The surface this binder covers is largely helical, a mix of charged side chains, exposed backbone and small hydrophobic patches. It belongs to a helix-hairpin-helix domain-containing protein from Prolixibacteraceae, and the binder is a 121-residue nanobody. All structures and binding outcomes here are computed predictions, not measurements.

Target: MEAKGDDLTKLTGVGPKLAEILVEGGFTSYAEIAAASAEAIQKVLESAGSRYASKDPAPWIEEAKGLA

Starting nanobody: QVQLVESGGGSVQAGGSLRLSCAASGVTDSINNYGWFRQAPGKQREFVAAISVKFDITYYADSVKGRFTITRDNAKNTMYLQMDSLKPEDTAVYYCNARVLLSGTRVANYWGQGTQVTVSS

The predicted pose of the binder on its target:
């Protein structure tokens, strides 16, 4: 059974590439991002590269709570 | 294309431990993420724990941090959830999840049949 994920580019500051990174890290929906700790998302960003490691996931978590 | 079979569920008293297993078969080298989710009666399915294969990281829902541990045995294509210090609130059907990245941000989700975990006070 397949399920389609959410459009993560609706989160402020999340472009197509960052959306792909989040999905590769296991964050495919607003509900998953809303339930995540900032630490968990930060680990994905750090693993994806130095240009992503400085980004702050906390605003995305809050926005996702409103979209979930 | 991916088949998942959970085992290891059962009944245990509060404070006890259980270890869930999820055996994967089929096109398992295409799996990008493994995870555990759970669903209590009358509630929505909720995230418990996951492994990102690409990034080699694990992460947990706040409600289970410090008590549950997700691990993976690549040689056996099996994922485990060690559940310690169990509470009645952990009572649920636990589902194994595998995600295959299709293109861009599209994923295919594969689910096991679920295994019941019951924690008595």
């Amino acid at each position: 059974m397949e399920a389609k994920g959410d459009d993560l580019t609706k989160l402020t500051g999340v472009g197509p590439k960052l959306a792909e990174i989040l999905v590769e890290g296991g964050f495919t929906s607003y509900a998953e991002i809303a339930a995540a700790s900032a630490e968990a998302i930060q680990k994905v960003l750090e693993s994806a590269g130095s240009r992503y490691a400085s980004k702050d996931p906390a605003p995305w978590i809050e926005e996702a709570k409103g979209l979930a | 294309q991916v088949q998942l079979v959970e085992s290891g569920g059962g009944s245990v008293q509060a404070g006890g431990s259980l270890r869930l297993s999820c055996a994967a078969s089929g096109v398992t080298d295409s799996i990008n993420n493994y995870g555990w989710f759970r669903q209590a009666p009358g509630k929505q399915r909720e995230f418990v724990a996951a492994i990102s294969v690409k990034f080699d990281i694990t992460y947990y829902a706040d409600s289970v941090k410090g008590r549950f541990t997700i691990t993976r045995d690549n040689a056996k294509n099996t994922m485990y959830l060690q559940m310690d210090s169990l509470k009645p609130e952990d009572t649920a059907v636990y589902y194994c999840n595998a995600r295959v990245l299709l293109s861009g941000t599209r994923v295919a989700n594969y689910w096991g049949q679920g295994t019941q975990v019951t924690v008595s006070s």

Numbering runs sequentially along each chain, not by an antibody scheme. At the start, the binder's CDR1 and CDR2 loops meet target Glu24 through Asn32, Ser52 and Lys54. Binder Phe55, Ile57 and Tyr59, all in CDR2, lie along the target helix spanning Ala40 to Ala48, and Arg99 in CDR3 pairs with target Glu32. Each candidate is made from the current lead, the best design so far.

What does F55W/Y59E/G104D do to the interaction with the target?

Result: It is predicted to loosen it greatly. In the lead, binder Phe55 fits between target Gly25 and Val44, Tyr59 rests on target Phe27 and Ala40, and Gly104 grazes target Glu20. The candidate cannot be placed reliably. Tryptophan may be too bulky, and the new negative charges may be repelled by the target's glutamates.

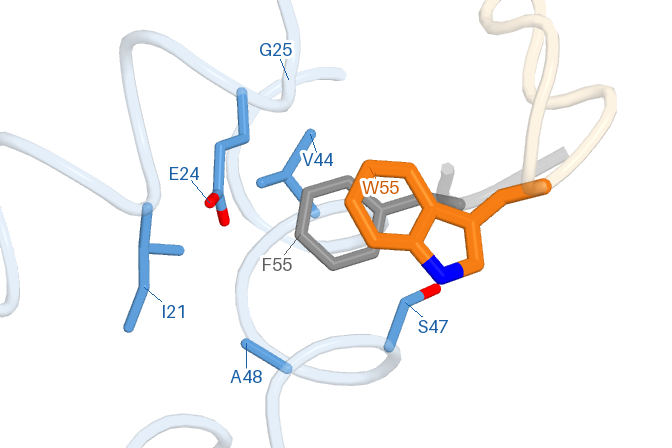
F55W overlaid on the lead's pose, with the old side chain gray, the new one orange, and target residues including Glu24 and Val44 blue. Here and below, any dashes link polar atoms that lie close in one sampled model; the description keeps to bonds found in a majority of the models.

After T28I/F55S, how well does this binder bind?

Result: Less well than before, by prediction. Binder Thr28, in CDR1, has no lasting contact to lose, whereas serine at 55 removes a ring that spans two helical stretches of the target. No dependable pose emerges, and the missing ring is the likelier cause.

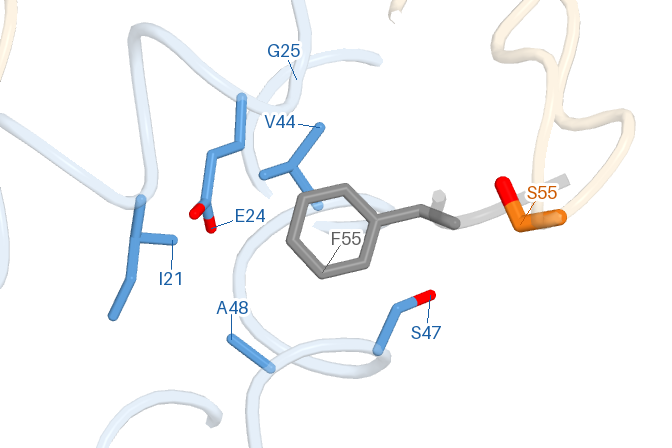
F55S overlaid on the lead's pose, near target Glu24, Val44 and Ala48.

Should you expect R99K/N109S to leave binding intact, or change it?

Result: Expect it to stay about intact, so the lead is unchanged. Binder Lys99 keeps the salt bridge to target Glu32 and the packing on target Thr28. It loses the hydrogen bond to the backbone of target Gly26, where binder Asn33 now makes one. Either positive side chain seems to serve. Binder position 109, in CDR3, only brushes the target's N-terminus before and after.

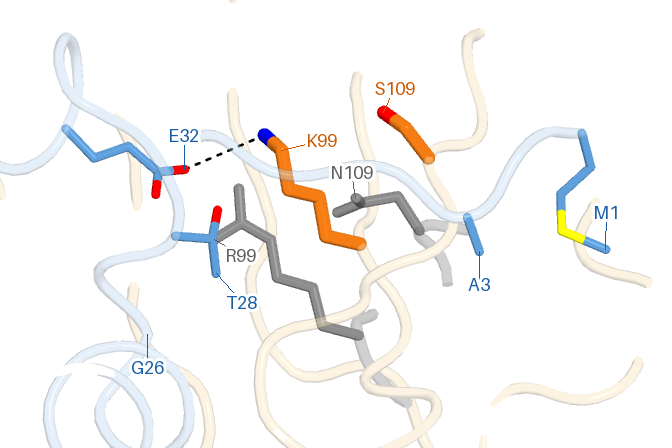
R99K/N109S with target Met1, Gly26, Thr28 and Glu32.

Is F55M/L101P/N109V an upgrade over the current lead for binding?

Result: No, it is a predicted downgrade, with no trustworthy pose. Binder Leu101 and Asn109 hardly reach the target in the lead, though proline could reshape CDR3. Methionine keeps binder position 55 hydrophobic but may be a poor substitute for a flat, rigid ring.

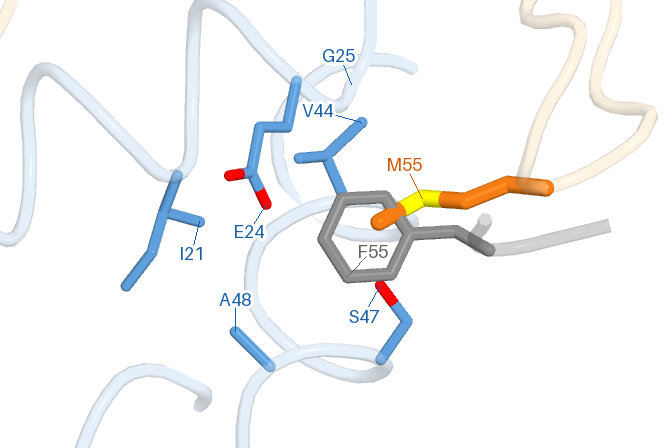
F55M with target Glu24, Gly25 and Val44.

Relative to the current lead, is S52G/Y110F a tighter or a looser binder?

Result: Looser, as modelled. Glycine removes the hydroxyl of binder Ser52, a residue that hydrogen-bonds to the backbone of target Glu24, while binder Tyr110 only skims target Met1 in the lead. The new pose is uncertain, but a gap or extra flexibility in CDR2 is a plausible cost.

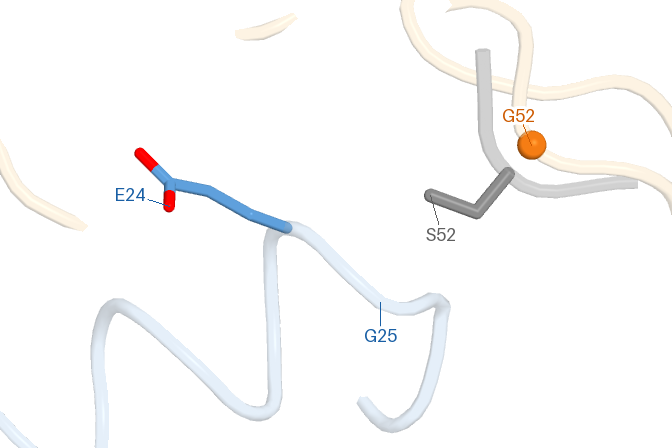
S52G overlaid on the lead's pose, beside target Glu24 and Gly25.

What does Y59H/R99P do to the interaction?

Result: It loosens the predicted interaction and leaves the pose unresolved. Proline at binder 99 cannot form the salt bridge to target Glu32, and histidine at 59 offers target Phe27 and Ala40 a smaller, more polar ring. Either could be responsible.

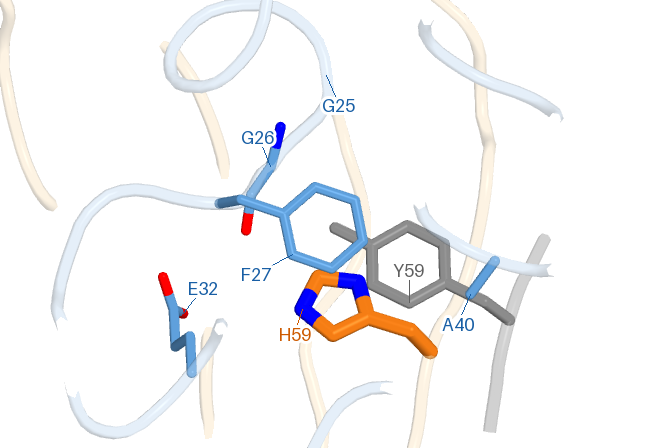
Y59H with target Gly25, Phe27 and Ala40.

After N32K/Y110D, how well does the nanobody bind?

Result: It is expected to bind less well. In the lead, binder Asn32 hydrogen-bonds to the backbone of target Glu24, a short reach that lysine may overshoot. Binder Asp110 also puts a charge in place of a ring near target Met1. With no reliable pose, both explanations are tentative.

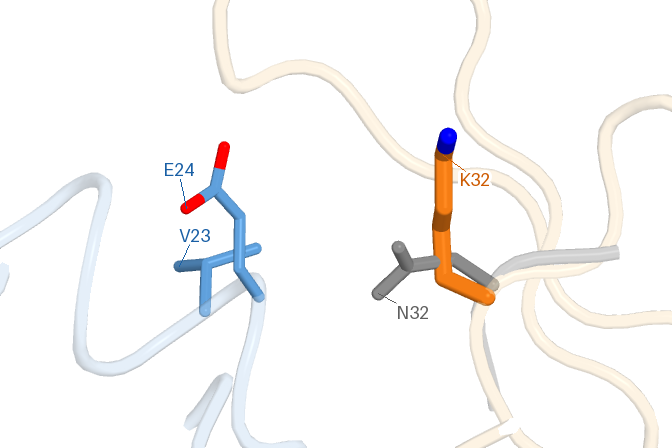
N32K overlaid on the lead's pose, beside target Val23 and Glu24.

Should you expect L102I/A108G to preserve binding, or alter it?

Result: Predicted binding is about the same, and the lead stays. Binder Ile102 and Gly108, both in CDR3, make only glancing contact with the target's first few residues, which suggests that little depends on these swaps.

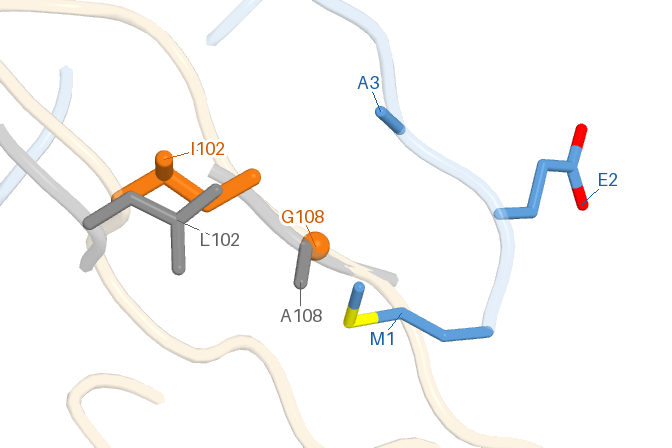
L102I/A108G with target Met1, Glu2 and Ala3.

Is I57L/Y59F an upgrade over the current lead?

Result: Yes, it is a predicted upgrade and becomes the lead. Binder Leu57 lies against target Lys43 and Val44, as isoleucine does. Phe59 gives up the hydrogen bond to the backbone of target Gly25 and the contact with Phe27, settling on target Ala40 and Val44. The hydroxyl appears dispensable on this nonpolar helix face, though neither change is tested alone.

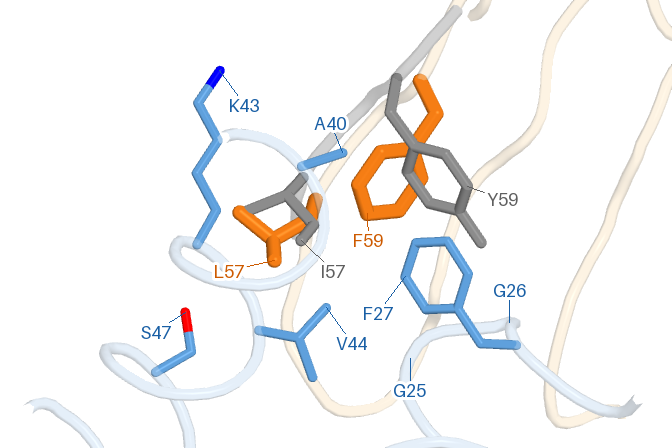
I57L/Y59F with target Phe27, Ala40, Lys43 and Val44.

Relative to the current lead, does F59L/T105I bind more tightly or more loosely?

Result: More loosely, by prediction. Binder Leu59 touches target Phe27, Ala40 and Lys43 but leaves Val44. In CDR3, Ile105 adds target Asp7 and Glu20 to threonine's partners, Ala19 and Val23. These broader contacts do not explain the decline, although losing the ring at 59 may matter.

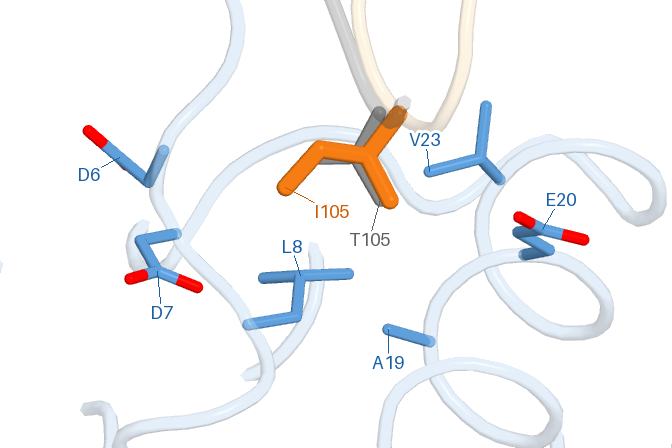
T105I with target Asp7, Ala19, Glu20 and Val23.

What does N32R/S52H/T105H do to the interaction?

Result: It loosens the modelled interaction sharply. In the lead, binder Asn32 and Ser52 sit by target Glu24, and Thr105 by target Ala19 and Val23. All three become larger polar residues, and no convincing pose is found. Their shapes may not suit such close quarters.

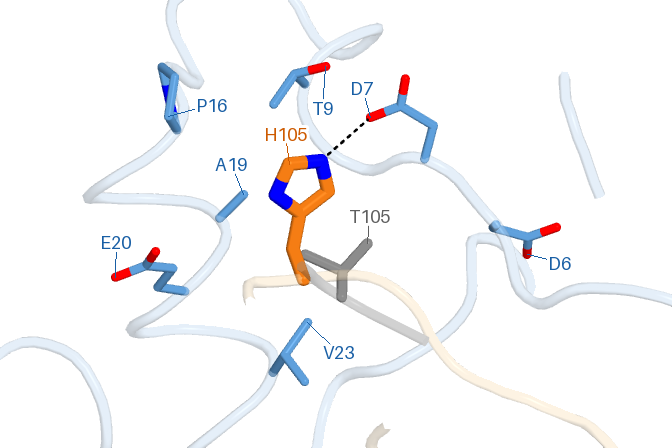
T105H with target Ala19, Glu20 and Val23.

After S52I/G104N, how well does this binder bind?

Result: Better than before, as computed, and both changes carry forward. Binder Ile52 loses serine's hydrogen bond but stays against target Gly25, where the lack of a side chain may leave room for a branched neighbor. Binder Asn104 now rests on target Glu20. Nearby, binder Leu101 gains target Val23 and Glu24, while Thr105 leaves that helix for a backbone hydrogen bond with target Gly5. This shift in CDR3 may contribute.

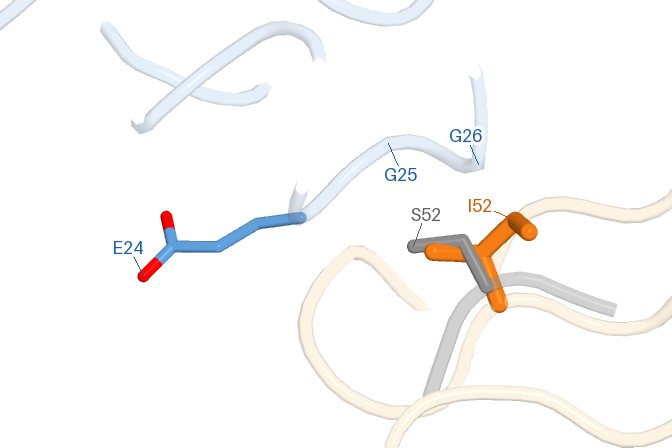
S52I with target Glu24, Gly25 and Gly26.

Should you expect V53I/F55Y/R106L to leave binding intact, or change it?

Result: Expect a change for the better, and this candidate takes the lead. Binder Tyr55 keeps the ring's packing and adds a hydrogen bond to target Glu24. In CDR3, Leu106 touches target Lys4 as well as Ala3, perhaps helped by losing a positive charge beside that lysine. Binder position 53, in CDR2, has no lasting contact either way, so the other two are the likelier contributors.

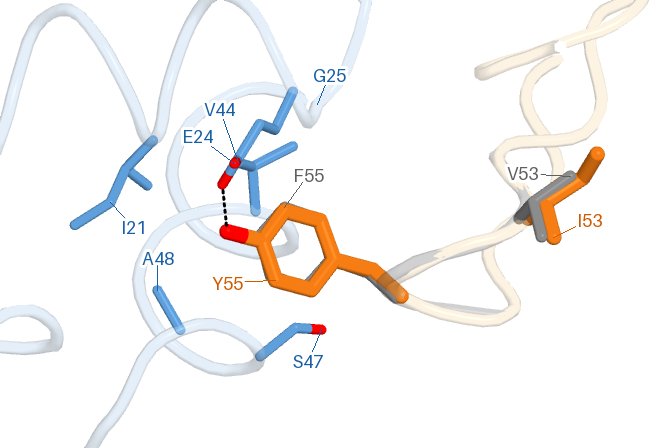
V53I/F55Y with target Glu24, Val44 and Ser47.

Is L57M/R99N an upgrade over the current lead?

Result: No, it is a large predicted downgrade, without a credible pose. Binder Arg99 ties together target Gly26, Thr28 and Glu32 in the lead, a job for which short, neutral asparagine seems ill suited. Methionine at binder 57 may also sit less snugly on target Lys43 and Val44.

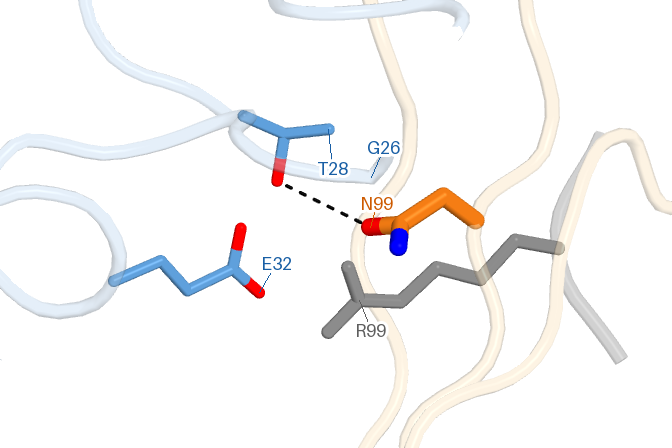
R99N with target Gly26, Thr28 and Glu32.

Relative to the current lead, is I52S/Y55F/N104G a tighter or a looser binder?

Result: Much looser, by prediction. Binder Ser52 recovers its hydrogen bond to the backbone of target Glu24, but Phe55 loses tyrosine's bond to that residue, and binder Asn32 lets go of it too. Gly104 scarcely reaches target Glu20. These three reversions suggest that the lead's residues matter as a group.

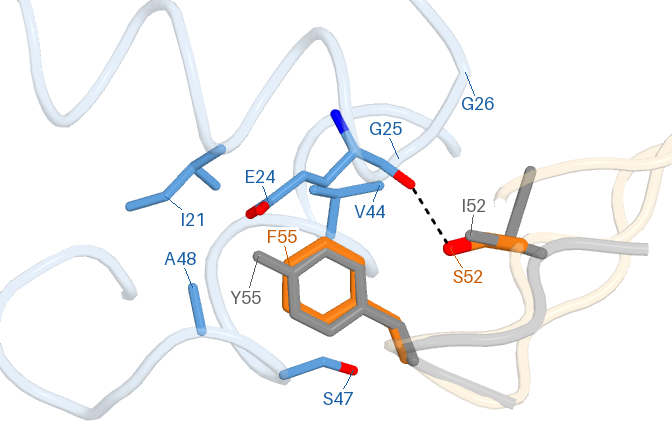
I52S/Y55F with target Glu24, Gly25 and Val44.

What does Y55L/N104G/N109H do to the interaction?

Result: It is predicted to loosen it severely, and the pose is uncertain. Leucine at binder 55 has neither ring nor hydroxyl for target Glu24, and glycine at 104 has no side chain for target Glu20. Binder Asn109 bonds to target Glu2 through its backbone, which histidine could in principle preserve, so suspicion falls mainly on the first two changes.

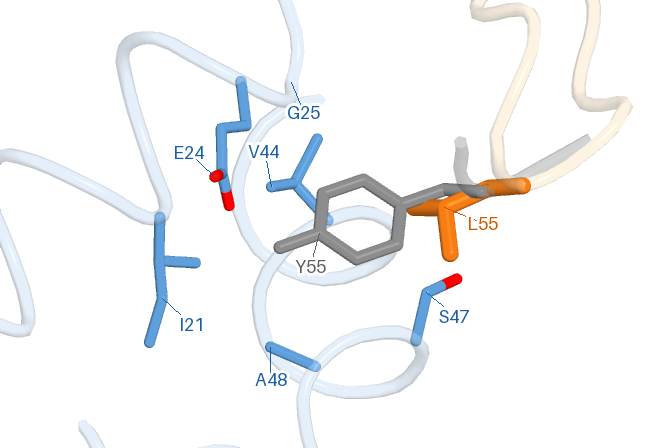
Y55L overlaid on the lead's pose, near target Glu24, Val44 and Ala48.

After L57F/L102V/L106F, how well does the nanobody bind?

Result: Far less well, as modelled. In the lead, binder Leu57 meets target Lys43 and Val44, Leu106 meets target Ala3 and Lys4, and Leu102 is peripheral. The candidate has no dependable placement. Rigid rings may fit poorly at one or both of the packed sites.

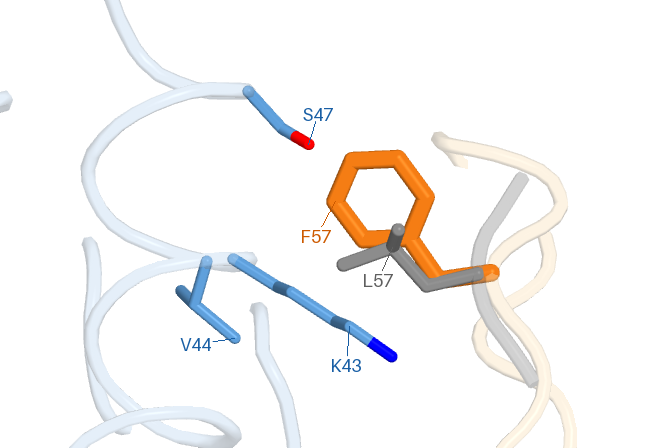
L57F overlaid on the lead's pose, beside target Lys43, Val44 and Ser47.

Should you expect S103G/L106Y to preserve binding, or alter it?

Result: Expect it to become much worse. Binder Tyr106 keeps target Lys4 but loses Ala3, and Gly103 gives up a faint touch on target Val23. Binder Arg99 also loses its hydrogen bond to target Thr28, while Thr105 regains one to target Gly5. Such modest shifts do not fully explain the drop, but a ring at 106 or a floppier CDR3 could contribute.

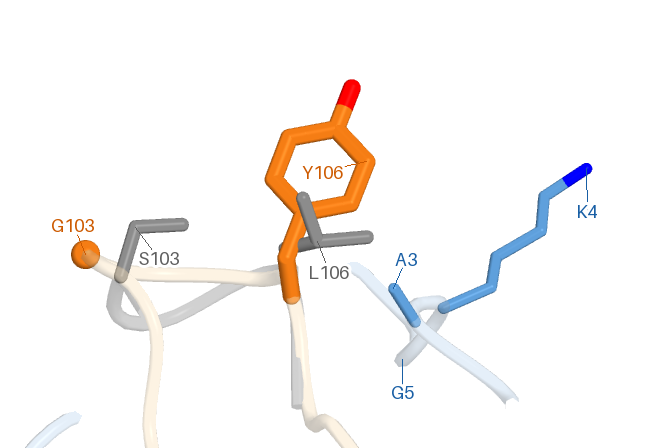
S103G/L106Y with target Ala3, Lys4 and Gly5.

Is I53V/N104G an upgrade over the current lead?

Result: No, it is a large predicted downgrade. Binder Gly104 loses target Glu20, Thr105 slips from target Asp7 back to Ala19 and Val23, and binder Asn32 no longer packs against target Glu24. Since binder position 53 has no lasting contact in either form, losing Asn104 is the likelier cause, though an indirect effect of 53 remains possible.

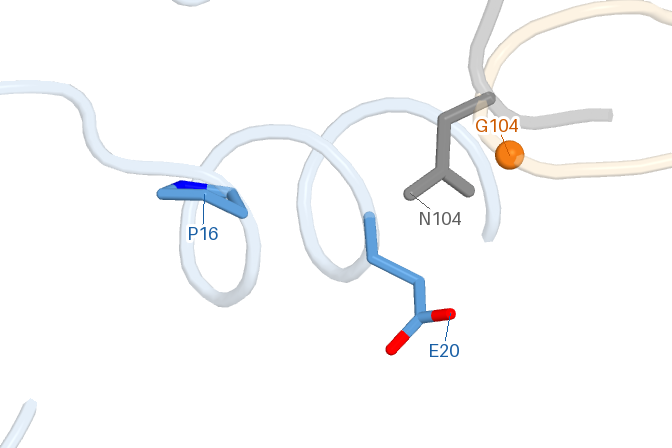
N104G with target Pro16 and Glu20.

The best design overall carries S52I/V53I/F55Y/I57L/Y59F/G104N/R106L. It is predicted to bind far better than the start, and its interface is modelled with confidence.

Final nanobody: QVQLVESGGGSVQAGGSLRLSCAASGVTDSINNYGWFRQAPGKQREFVAAIIIKYDLTFYADSVKGRFTITRDNAKNTMYLQMDSLKPEDTAVYYCNARVLLSNTLVANYWGQGTQVTVSS

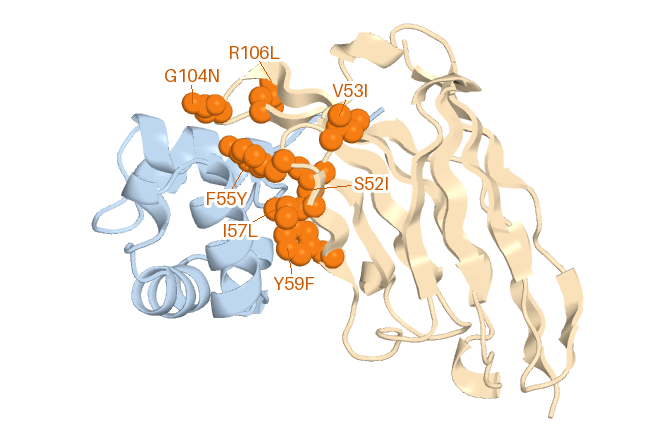
The whole final complex, with the target pale blue, the binder pale orange, and side chains that differ from the start as orange spheres.

The predictions favor a binder whose CDR2 lays hydrophobic side chains across target Gly25, Ala40 and Val44: isoleucine at 52, leucine at 57 and phenylalanine at 59. They favor surrounding target Glu24 with polar partners, namely binder Asn32 for its backbone, Lys54 for its charge, and Tyr55, which combines a hydrogen bond with aromatic packing.

In CDR3, they favor a long, positive side chain at 99 facing target Glu32, asparagine at 104 against target Glu20, and leucine at 106 on target Ala3 and Lys4. Binder Val107 and Asn109 complete the interface by pairing their backbones with the target's N-terminal strand.

What to avoid is less certain, because every change is tested alongside others. The predictions disfavor candidates with tryptophan or a nonaromatic residue at binder 55, glutamate, histidine or leucine at 59, no positive charge at 99, rings at 57 or 106, long basic residues at 32, glycine or histidine at 52, or aspartate or a return to glycine at 104.